# Editing a minibinder against a bacterial diamine N-acetyltransferase

The surface this binder covers on its target, a bacterial diamine N-acetyltransferase, is built from helices, loops and the edge of a sheet, with aromatic side chains set among polar and charged ones. The 92-residue minibinder meets it mainly through its third and fourth helices. All the complexes here are computer models, so the binding outcomes are predictions, not measurements.

Target sequence: MPQVTLRPITGDDLALLAQIYASTRAEELAQTDWTDEQKAAFLRQQFDAQHQYYQANYPRAQFQMVEEAGAPIGRLYVDRWEDQIRIMDVALLPAYRGRGVGTQLLEQILAEGRQLQLPVTIHVERFNPALRLYERLGFRVEEDKGVYLFLKWTP

Starting binder: MKLSRKKRIELLKKLVTKLIEYIDDEDIKKFVLDAYKFYADSEDYDEFLEFNFVFDFIMYAMRYINDESQKQEVSQLMLEYSELENDDDDNQ

Co-folded model of the target and the binder:
Amino acid sequence: MPQVTLRPITGDDLALLAQIYASTRAEELAQTDWTDEQKAAFLRQQFDAQHQYYQANYPRAQFQMVEEAGAPIGRLYVDRWEDQIRIMDVALLPAYRGRGVGTQLLEQILAEGRQLQLPVTIHVERFNPALRLYERLGFRVEEDKGVYLFLKWTP
Amino acid sequence: MKLSRKKRIELLKKLVTKLIEYIDDEDIKKFVLDAYKFYADSEDYDEFLEFNFVFDFIMYAMRYINDESQKQEVSQLMLEYSELENDDDDNQ
């Protein structure tokens, strides 16, 4: 497996973080007849709102860039509470998906949960293909909220 | 966001009406109606859930519109919806 490392995000990362966010929405927007300029404006609006919301509402969360050989390849946002480890967001640039990096990142978080004897939780969109990975790793549906599923892994 | 959220809900209702009209799959129609009701009826939803939730379910449901002209009608309403959010940000 390639060496994957984590580092805190900084203000200098905003353009990269916007790019990572945009990459998660690209296939959905491809079905629209919007111009490139309209897509870019939409994605900028959505990223800025999400980023500001996360910074304001999760001040103790660890917002990390995922790197491979020093190159940024994704983001991993985790908030650690007294009673659980909450994965807020995990995303990889398209070129780095399907190579085991996501599994490696999740396994590291599960190892931390096991060591601390804390559950690990995440909200996942109902039709998200990553659901199979979470289930394989031992996450179970704790609550079905319709549009998304609240998943929990217990050590 | 009293007036702005009310305008967004009205436009979202129009979007959902078109999705229901243009989608043949009954399971997807039910998904759309449930998502709209969850959003529209919740006084506890914050703006973060709106930004993720609304676009996630609309974009997913649009895949089930077979007629390209109908799909693009919905996509243009969605663009109008996103521009209302942008205007709110600009007023700050």

Each design edits the parent, the best binder so far, and is compared with it. Edits always refer to the binder. They come in pairs, so the share of either one is a matter of inference.

## 1. F48W/E85L

Q: Is the F48W/E85L variant predicted to weaken or strengthen association with the target?

A: It does neither, so the parent stays. Binder F48, on helix 3, rests against target Q50, Y53 and Y54, while the larger W48 finds no lasting partner. On helix 4, L85 gives up the glutamate's hydrogen bond to target Q46. Binder F57 newly reaches target V147, which may offset these losses.

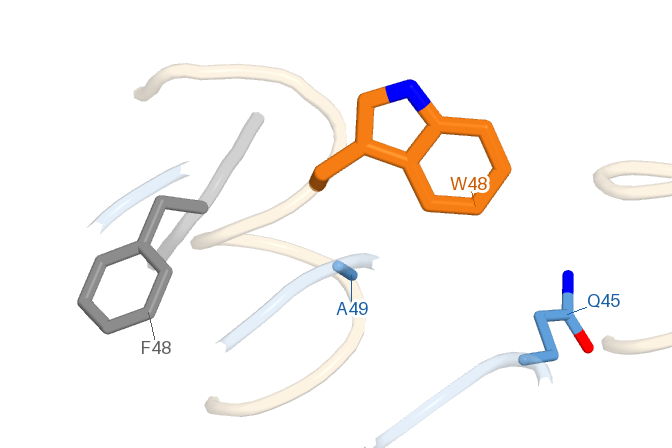
F48W near target Q45 and A49, with the old binder overlaid on the new pose, the old side chain gray, the new one orange and target residues blue. Throughout, dashed lines are the polar contacts of just the one model drawn; a bond that most other predictions lack is treated as absent in the text.

## 2. D46E/Q72E

Q: Does D46E/Q72E strengthen predicted binding?

A: No, binding gets weaker. In a binder loop, E46 keeps its contact with target Y53 and adds a hydrogen bond. On helix 4, however, Q72 had hydrogen-bonded to the backbone of target Q31 and D33. E72 cannot donate those bonds and brings a negative charge beside D33, a likely source of repulsion.

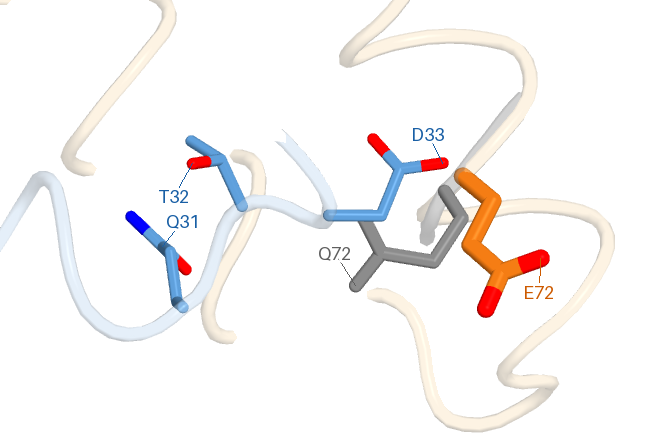
Q72E beside target Q31, T32 and D33.

## 3. F48I/S75K

Q: Is F48I/S75K worth pursuing for binding?

A: No, it is predicted to bind far worse, and the model cannot place it reliably. In the parent, binder F48 lies against target Y53 and Y54, and the small S75 on helix 4 nestles by target T32 and W34. A long lysine may not fit there, though no new contacts can be trusted to show this.

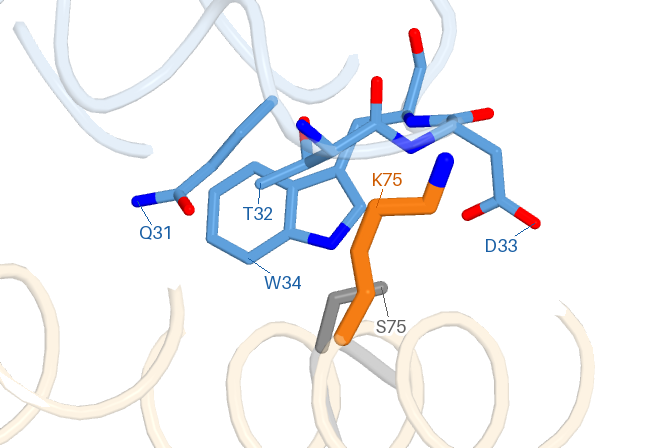
S75K overlaid on the parent's pose, with target Q31, T32, D33 and W34.

## 4. Y60L/Q72Y

Q: Is Y60L/Q72Y expected to be a stronger binder?

A: No, it binds about as well, and the parent is kept. On helix 3, L60 preserves the tyrosine's nonpolar contact with target F127. Y72 lies against target T32 and D33 without the glutamine's backbone hydrogen bonds. Those bonds seem dispensable here, perhaps helped by a new one from binder N52 to target Q46.

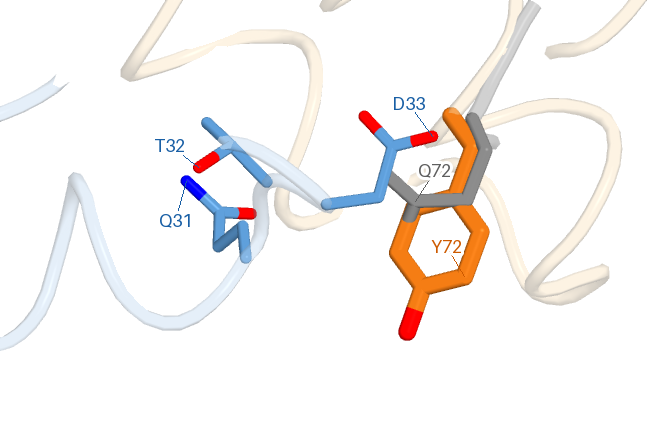
Q72Y with target Q31, T32 and D33.

## 5. F53P/Y60M

Q: How does F53P/Y60M stack up against the parent on predicted binding?

A: Behind it. M60 still touches target F127, but P53 loses the phenylalanine's hold on target V147. The binder settles differently, and its D56 loses a salt bridge to target R25. Proline lacks a backbone amide hydrogen and may distort helix 3.

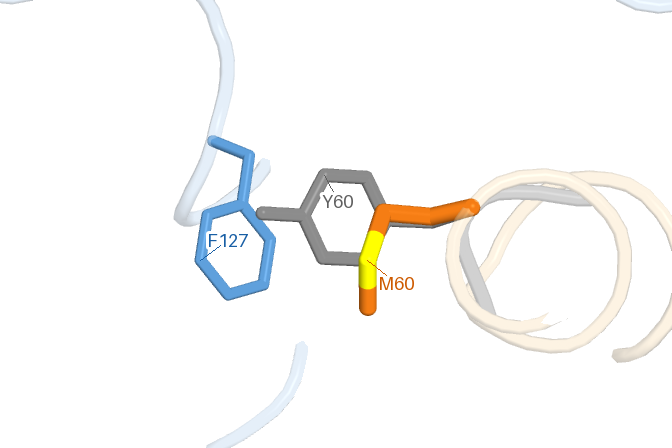
Y60M next to target F127.

## 6. F55Q/E85Y

Q: Does F55Q/E85Y weaken or strengthen the modelled association?

A: It weakens it. On helix 3, Q55 still meets target F42 and Q46, and now hydrogen-bonds to the latter, while Y85 loses the glutamate's bond to that same residue. Since design 1 tolerates losing E85, the likelier cost is a polar amide replacing a ring beside target F42.

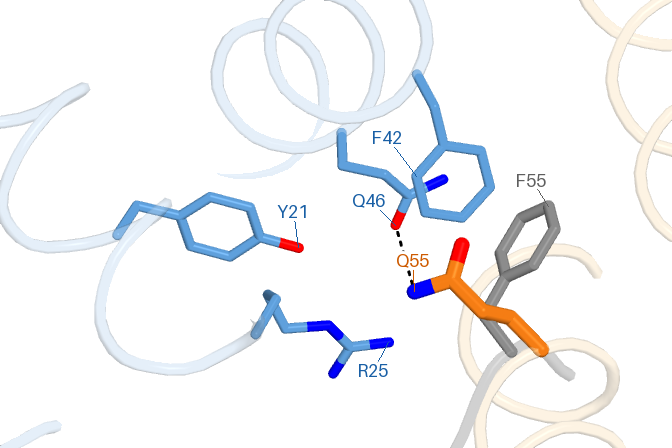
F55Q among target Y21, R25, F42 and Q46.

## 7. A35T/N52E

Q: Does A35T/N52E strengthen binding in the model?

A: Yes, it does, and this design becomes the parent. On helix 3, N52 only grazed target Q50. E52 forms a salt bridge with target R25, and its backbone hydrogen-bonds to target Y148. On helix 2, T35 only brushes target V147, as alanine did, so the new charge pair is the more plausible source of the gain.

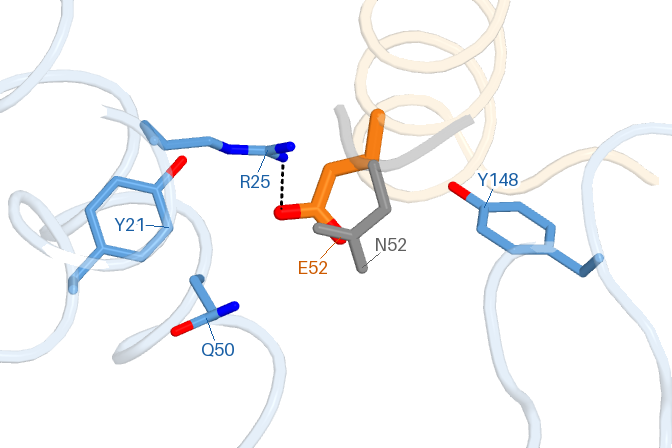
N52E with target Y21, R25, Q50 and Y148.

## 8. Q72A/L79D

Q: Is Q72A/L79D worth pursuing for binding?

A: No, predicted binding is far worse, with no dependable docking arrangement. Alanine removes the binder amide that bonded to the backbone of target Q31 and D33. Further along helix 4, aspartate replaces a leucine resting on target W34 and Q38. Putting a charge against that tryptophan could be costly.

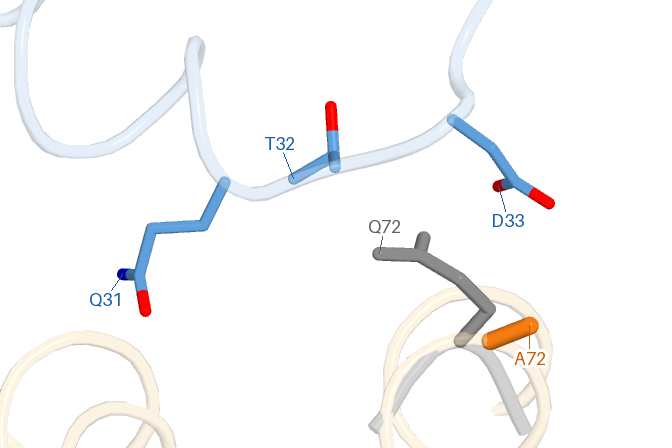
Q72A overlaid on the parent's pose, near target Q31, T32 and D33.

## 9. K71L/Q72F

Q: Is K71L/Q72F a stronger binder by prediction?

A: No, it is much weaker, and its placement is uncertain. Binder K71 had only skimmed target Q31, while Q72 bonded to the same loop region. Tyrosine at 72 is tolerated in design 4, so a ring alone is a poor explanation. Adjacent greasy residues may suit this polar edge badly, but the contacts cannot settle that.

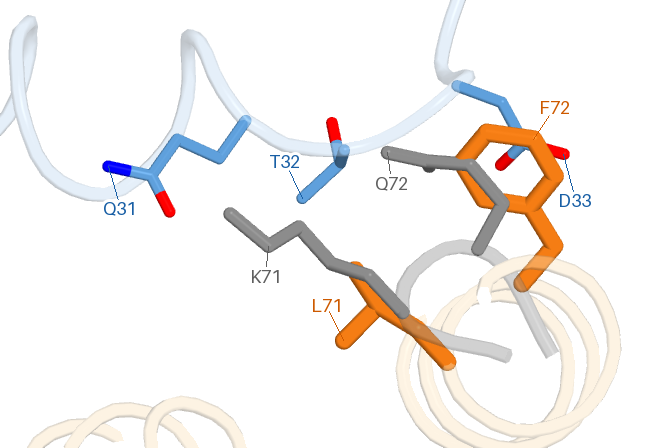
Q72F and K71L near target Q31, T32 and D33.

## 10. R63N/L79F

Q: How does R63N/L79F compare with the parent on computed binding?

A: It falls far behind. On helix 3, N63 makes only glancing contact with target Q31, like the arginine in this parent. F79 keeps the leucine's partners, target W34 and Q38. Binder Q72 loses target T32 and its bond to the Q31 backbone, though other hydrogen bonds form. The bulkier ring may nudge helix 4, but these changes hardly explain so large a drop.

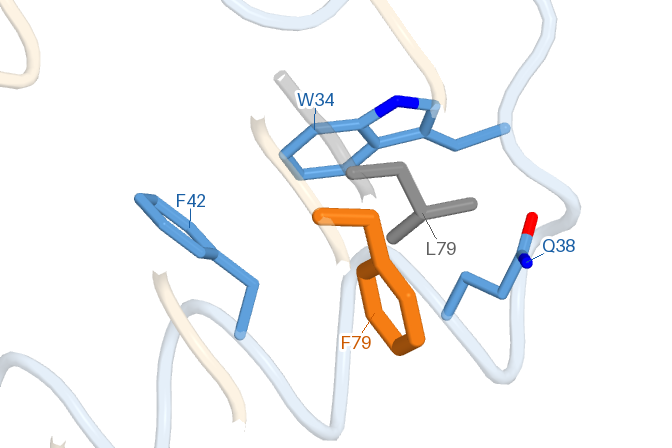
L79F with target W34, Q38 and F42.

## 11. E52K/E68I

Q: Is E52K/E68I predicted to weaken or strengthen the association?

A: It weakens it greatly. K52 loses both the salt bridge to target R25 and the backbone bond to target Y148. On helix 4, E68 had little contact to lose, and I68 has none that persists. The charge reversal near the target's arginine is the probable cause.

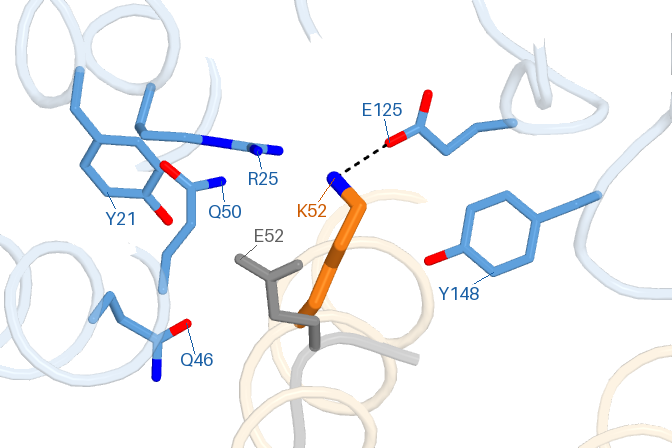
E52K among target Y21, R25, Q46, Q50, E125 and Y148.

## 12. E52G/M62W

Q: Does E52G/M62W strengthen predicted binding?

A: No, binding gets much weaker. G52 also forfeits the links to target R25 and Y148, and glycine tends to loosen helices. On helix 3, W62 keeps the methionine's contact with target Q31 and adds T32, while binder D46 slips off target Y53. The result again suggests that the acid at binder position 52 matters.

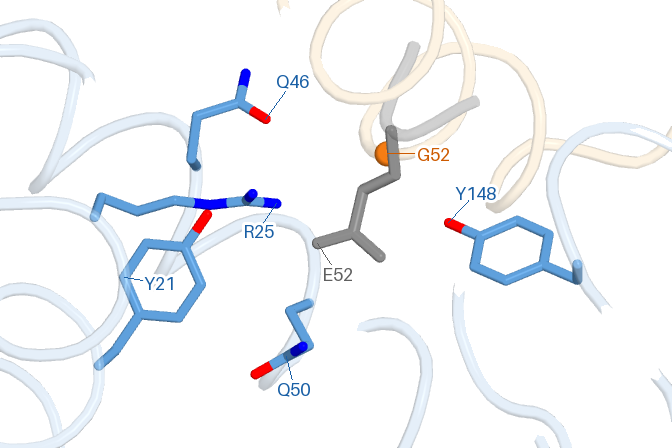
E52G with target Y21, R25, Q46, Q50 and Y148.

## 13. F57W/Q72N

Q: Is F57W/Q72N worth pursuing for binding?

A: Yes, it is predicted to bind better and becomes the parent, retaining A35T/N52E. On helix 3, W57 leans on target V147 as phenylalanine did. The shorter N72 touches only target D33, giving up the backbone bonds. Meanwhile, binder T35 settles against target G146 and V147 and hydrogen-bonds to the V147 backbone. Better seating on this loop may explain the gain, though neither edit is tested alone.

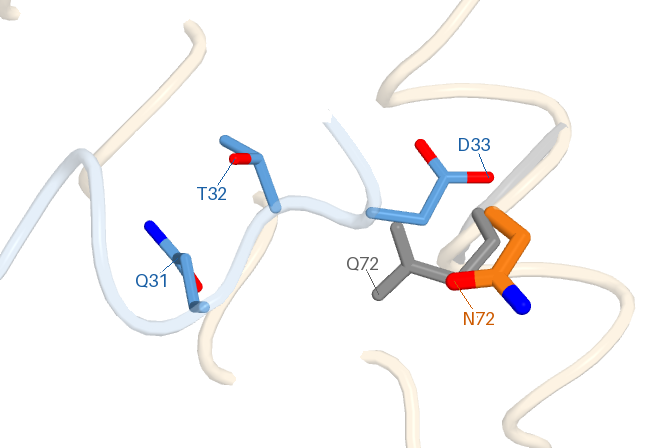
Q72N beside target Q31, T32 and D33.

## 14. M62H/S75G

Q: Is M62H/S75G a stronger binder in the model?

A: No, it is far weaker. H62 gains a hydrogen bond to the backbone of target Q31 but leaves T32. In this parent, binder S75 hydrogen-bonds to target D33 and W34, whereas G75 keeps only its backbone bond to W34. Losing the hydroxyl probably hurts, and binder T35 also loses its bond to target V147.

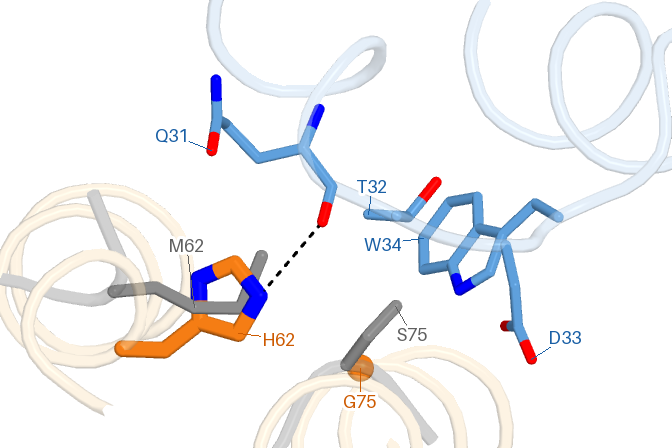
S75G and M62H with target Q31, T32, D33 and W34.

## 15. M59F/Y60M

Q: How does M59F/Y60M stack up against the parent on predicted binding?

A: Behind it. On helix 3, M59 lies against target E28 and Q31, while F59 reaches E28, L29 and F42. M60 maintains contact with target F127. On helix 2, however, binder T35 loses target G146 and its bond to V147, and binder F38 leaves target K145. Added bulk on one side may unseat the other.

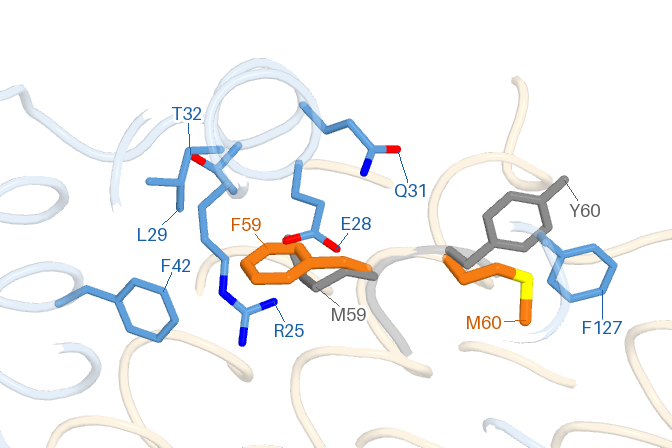
M59F and Y60M with target E28, L29, Q31, F42 and F127.

## 16. M59F/S82M

Q: Does M59F/S82M weaken or strengthen the computed association?

A: It weakens it. F59 again reaches target L29 and F42. On helix 4, M82 keeps the serine's contact with target F42 and adds a backbone bond to target Q45. Binder T35 suffers the same losses as in design 15, which points toward the shared M59F edit.

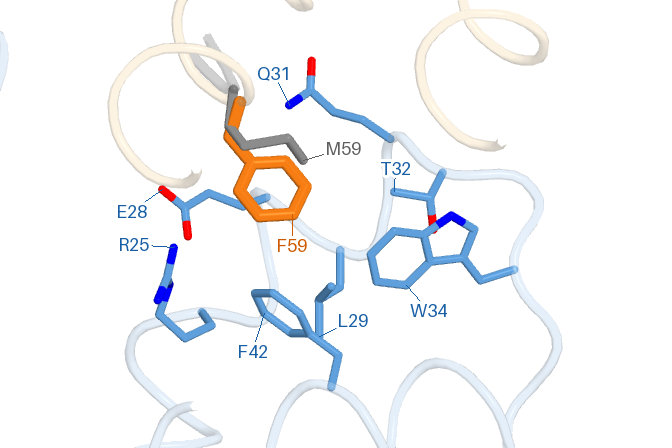
M59F among target R25, E28, L29, Q31, W34 and F42.

## 17. F53E/M62H

Q: Does F53E/M62H strengthen binding in the model?

A: No, binding gets far weaker. Binder F53 spans target V147 and Y148, but E53 keeps only Y148. H62 retains the methionine's partners, target Q31 and T32. The binder moves, and its T35 loses the bond to target V147. A carboxylate probably suits this nonpolar patch poorly, although M62H appears in another large drop and may contribute.

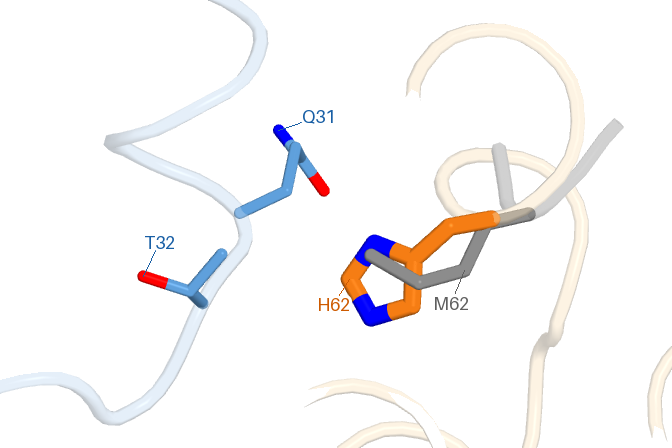
M62H beside target Q31 and T32.

## 18. F48L/F53W

Q: Is F48L/F53W worth pursuing for binding?

A: No, it is expected to bind far worse. L48 lets go of target A49, Q50 and Y53. W53 keeps target Y148 but trades V147 for K145, and binder T35 comes away from target G146 and V147. Design 1 tolerates losing the contacts of binder F48, so disruption around target V147 may matter more.

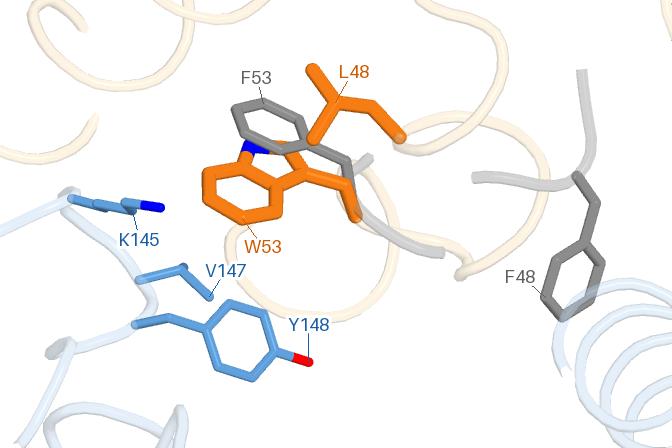
F48L and F53W near target K145, V147 and Y148, with the old binder overlaid on the new pose.

## The best design

Design 13 is the best overall, carrying A35T/N52E/F57W/Q72N. It is predicted to bind far better than the starting binder, with a confidently modelled interface.

Final binder: MKLSRKKRIELLKKLVTKLIEYIDDEDIKKFVLDTYKFYADSEDYDEFLEFEFVFDWIMYAMRYINDESQKNEVSQLMLEYSELENDDDDNQ

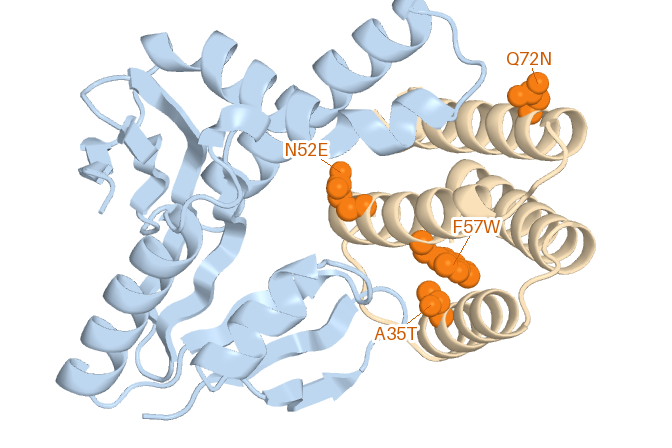
The whole final complex, with the target pale blue, the binder pale orange and side chains that differ from the start as orange spheres.

## What this target wants

The predictions favor an acid at binder position 52, joining D56 in pairing with target R25. Lysine or glycine there accompanies large losses.

Around target V147 and Y148, they favor binder F53 and W57, with T35 bonding to the target backbone. Every replacement tried at 53 loses contact with V147 and comes in a design modelled as weaker. Binder F55 suits target F42, and F48 suits target Y53, although tryptophan at 48 is tolerated.

Along target Q31 to W34, the models prefer binder M59 and M62, a neutral asparagine at 72, a small hydroxyl at 75 and leucine at 79. They argue against rings at 59, 62 or 79, an acid at 72 or 79, and lysine or glycine at 75. These preferences all come from paired edits, and they suggest judging each new contact by what it may displace elsewhere.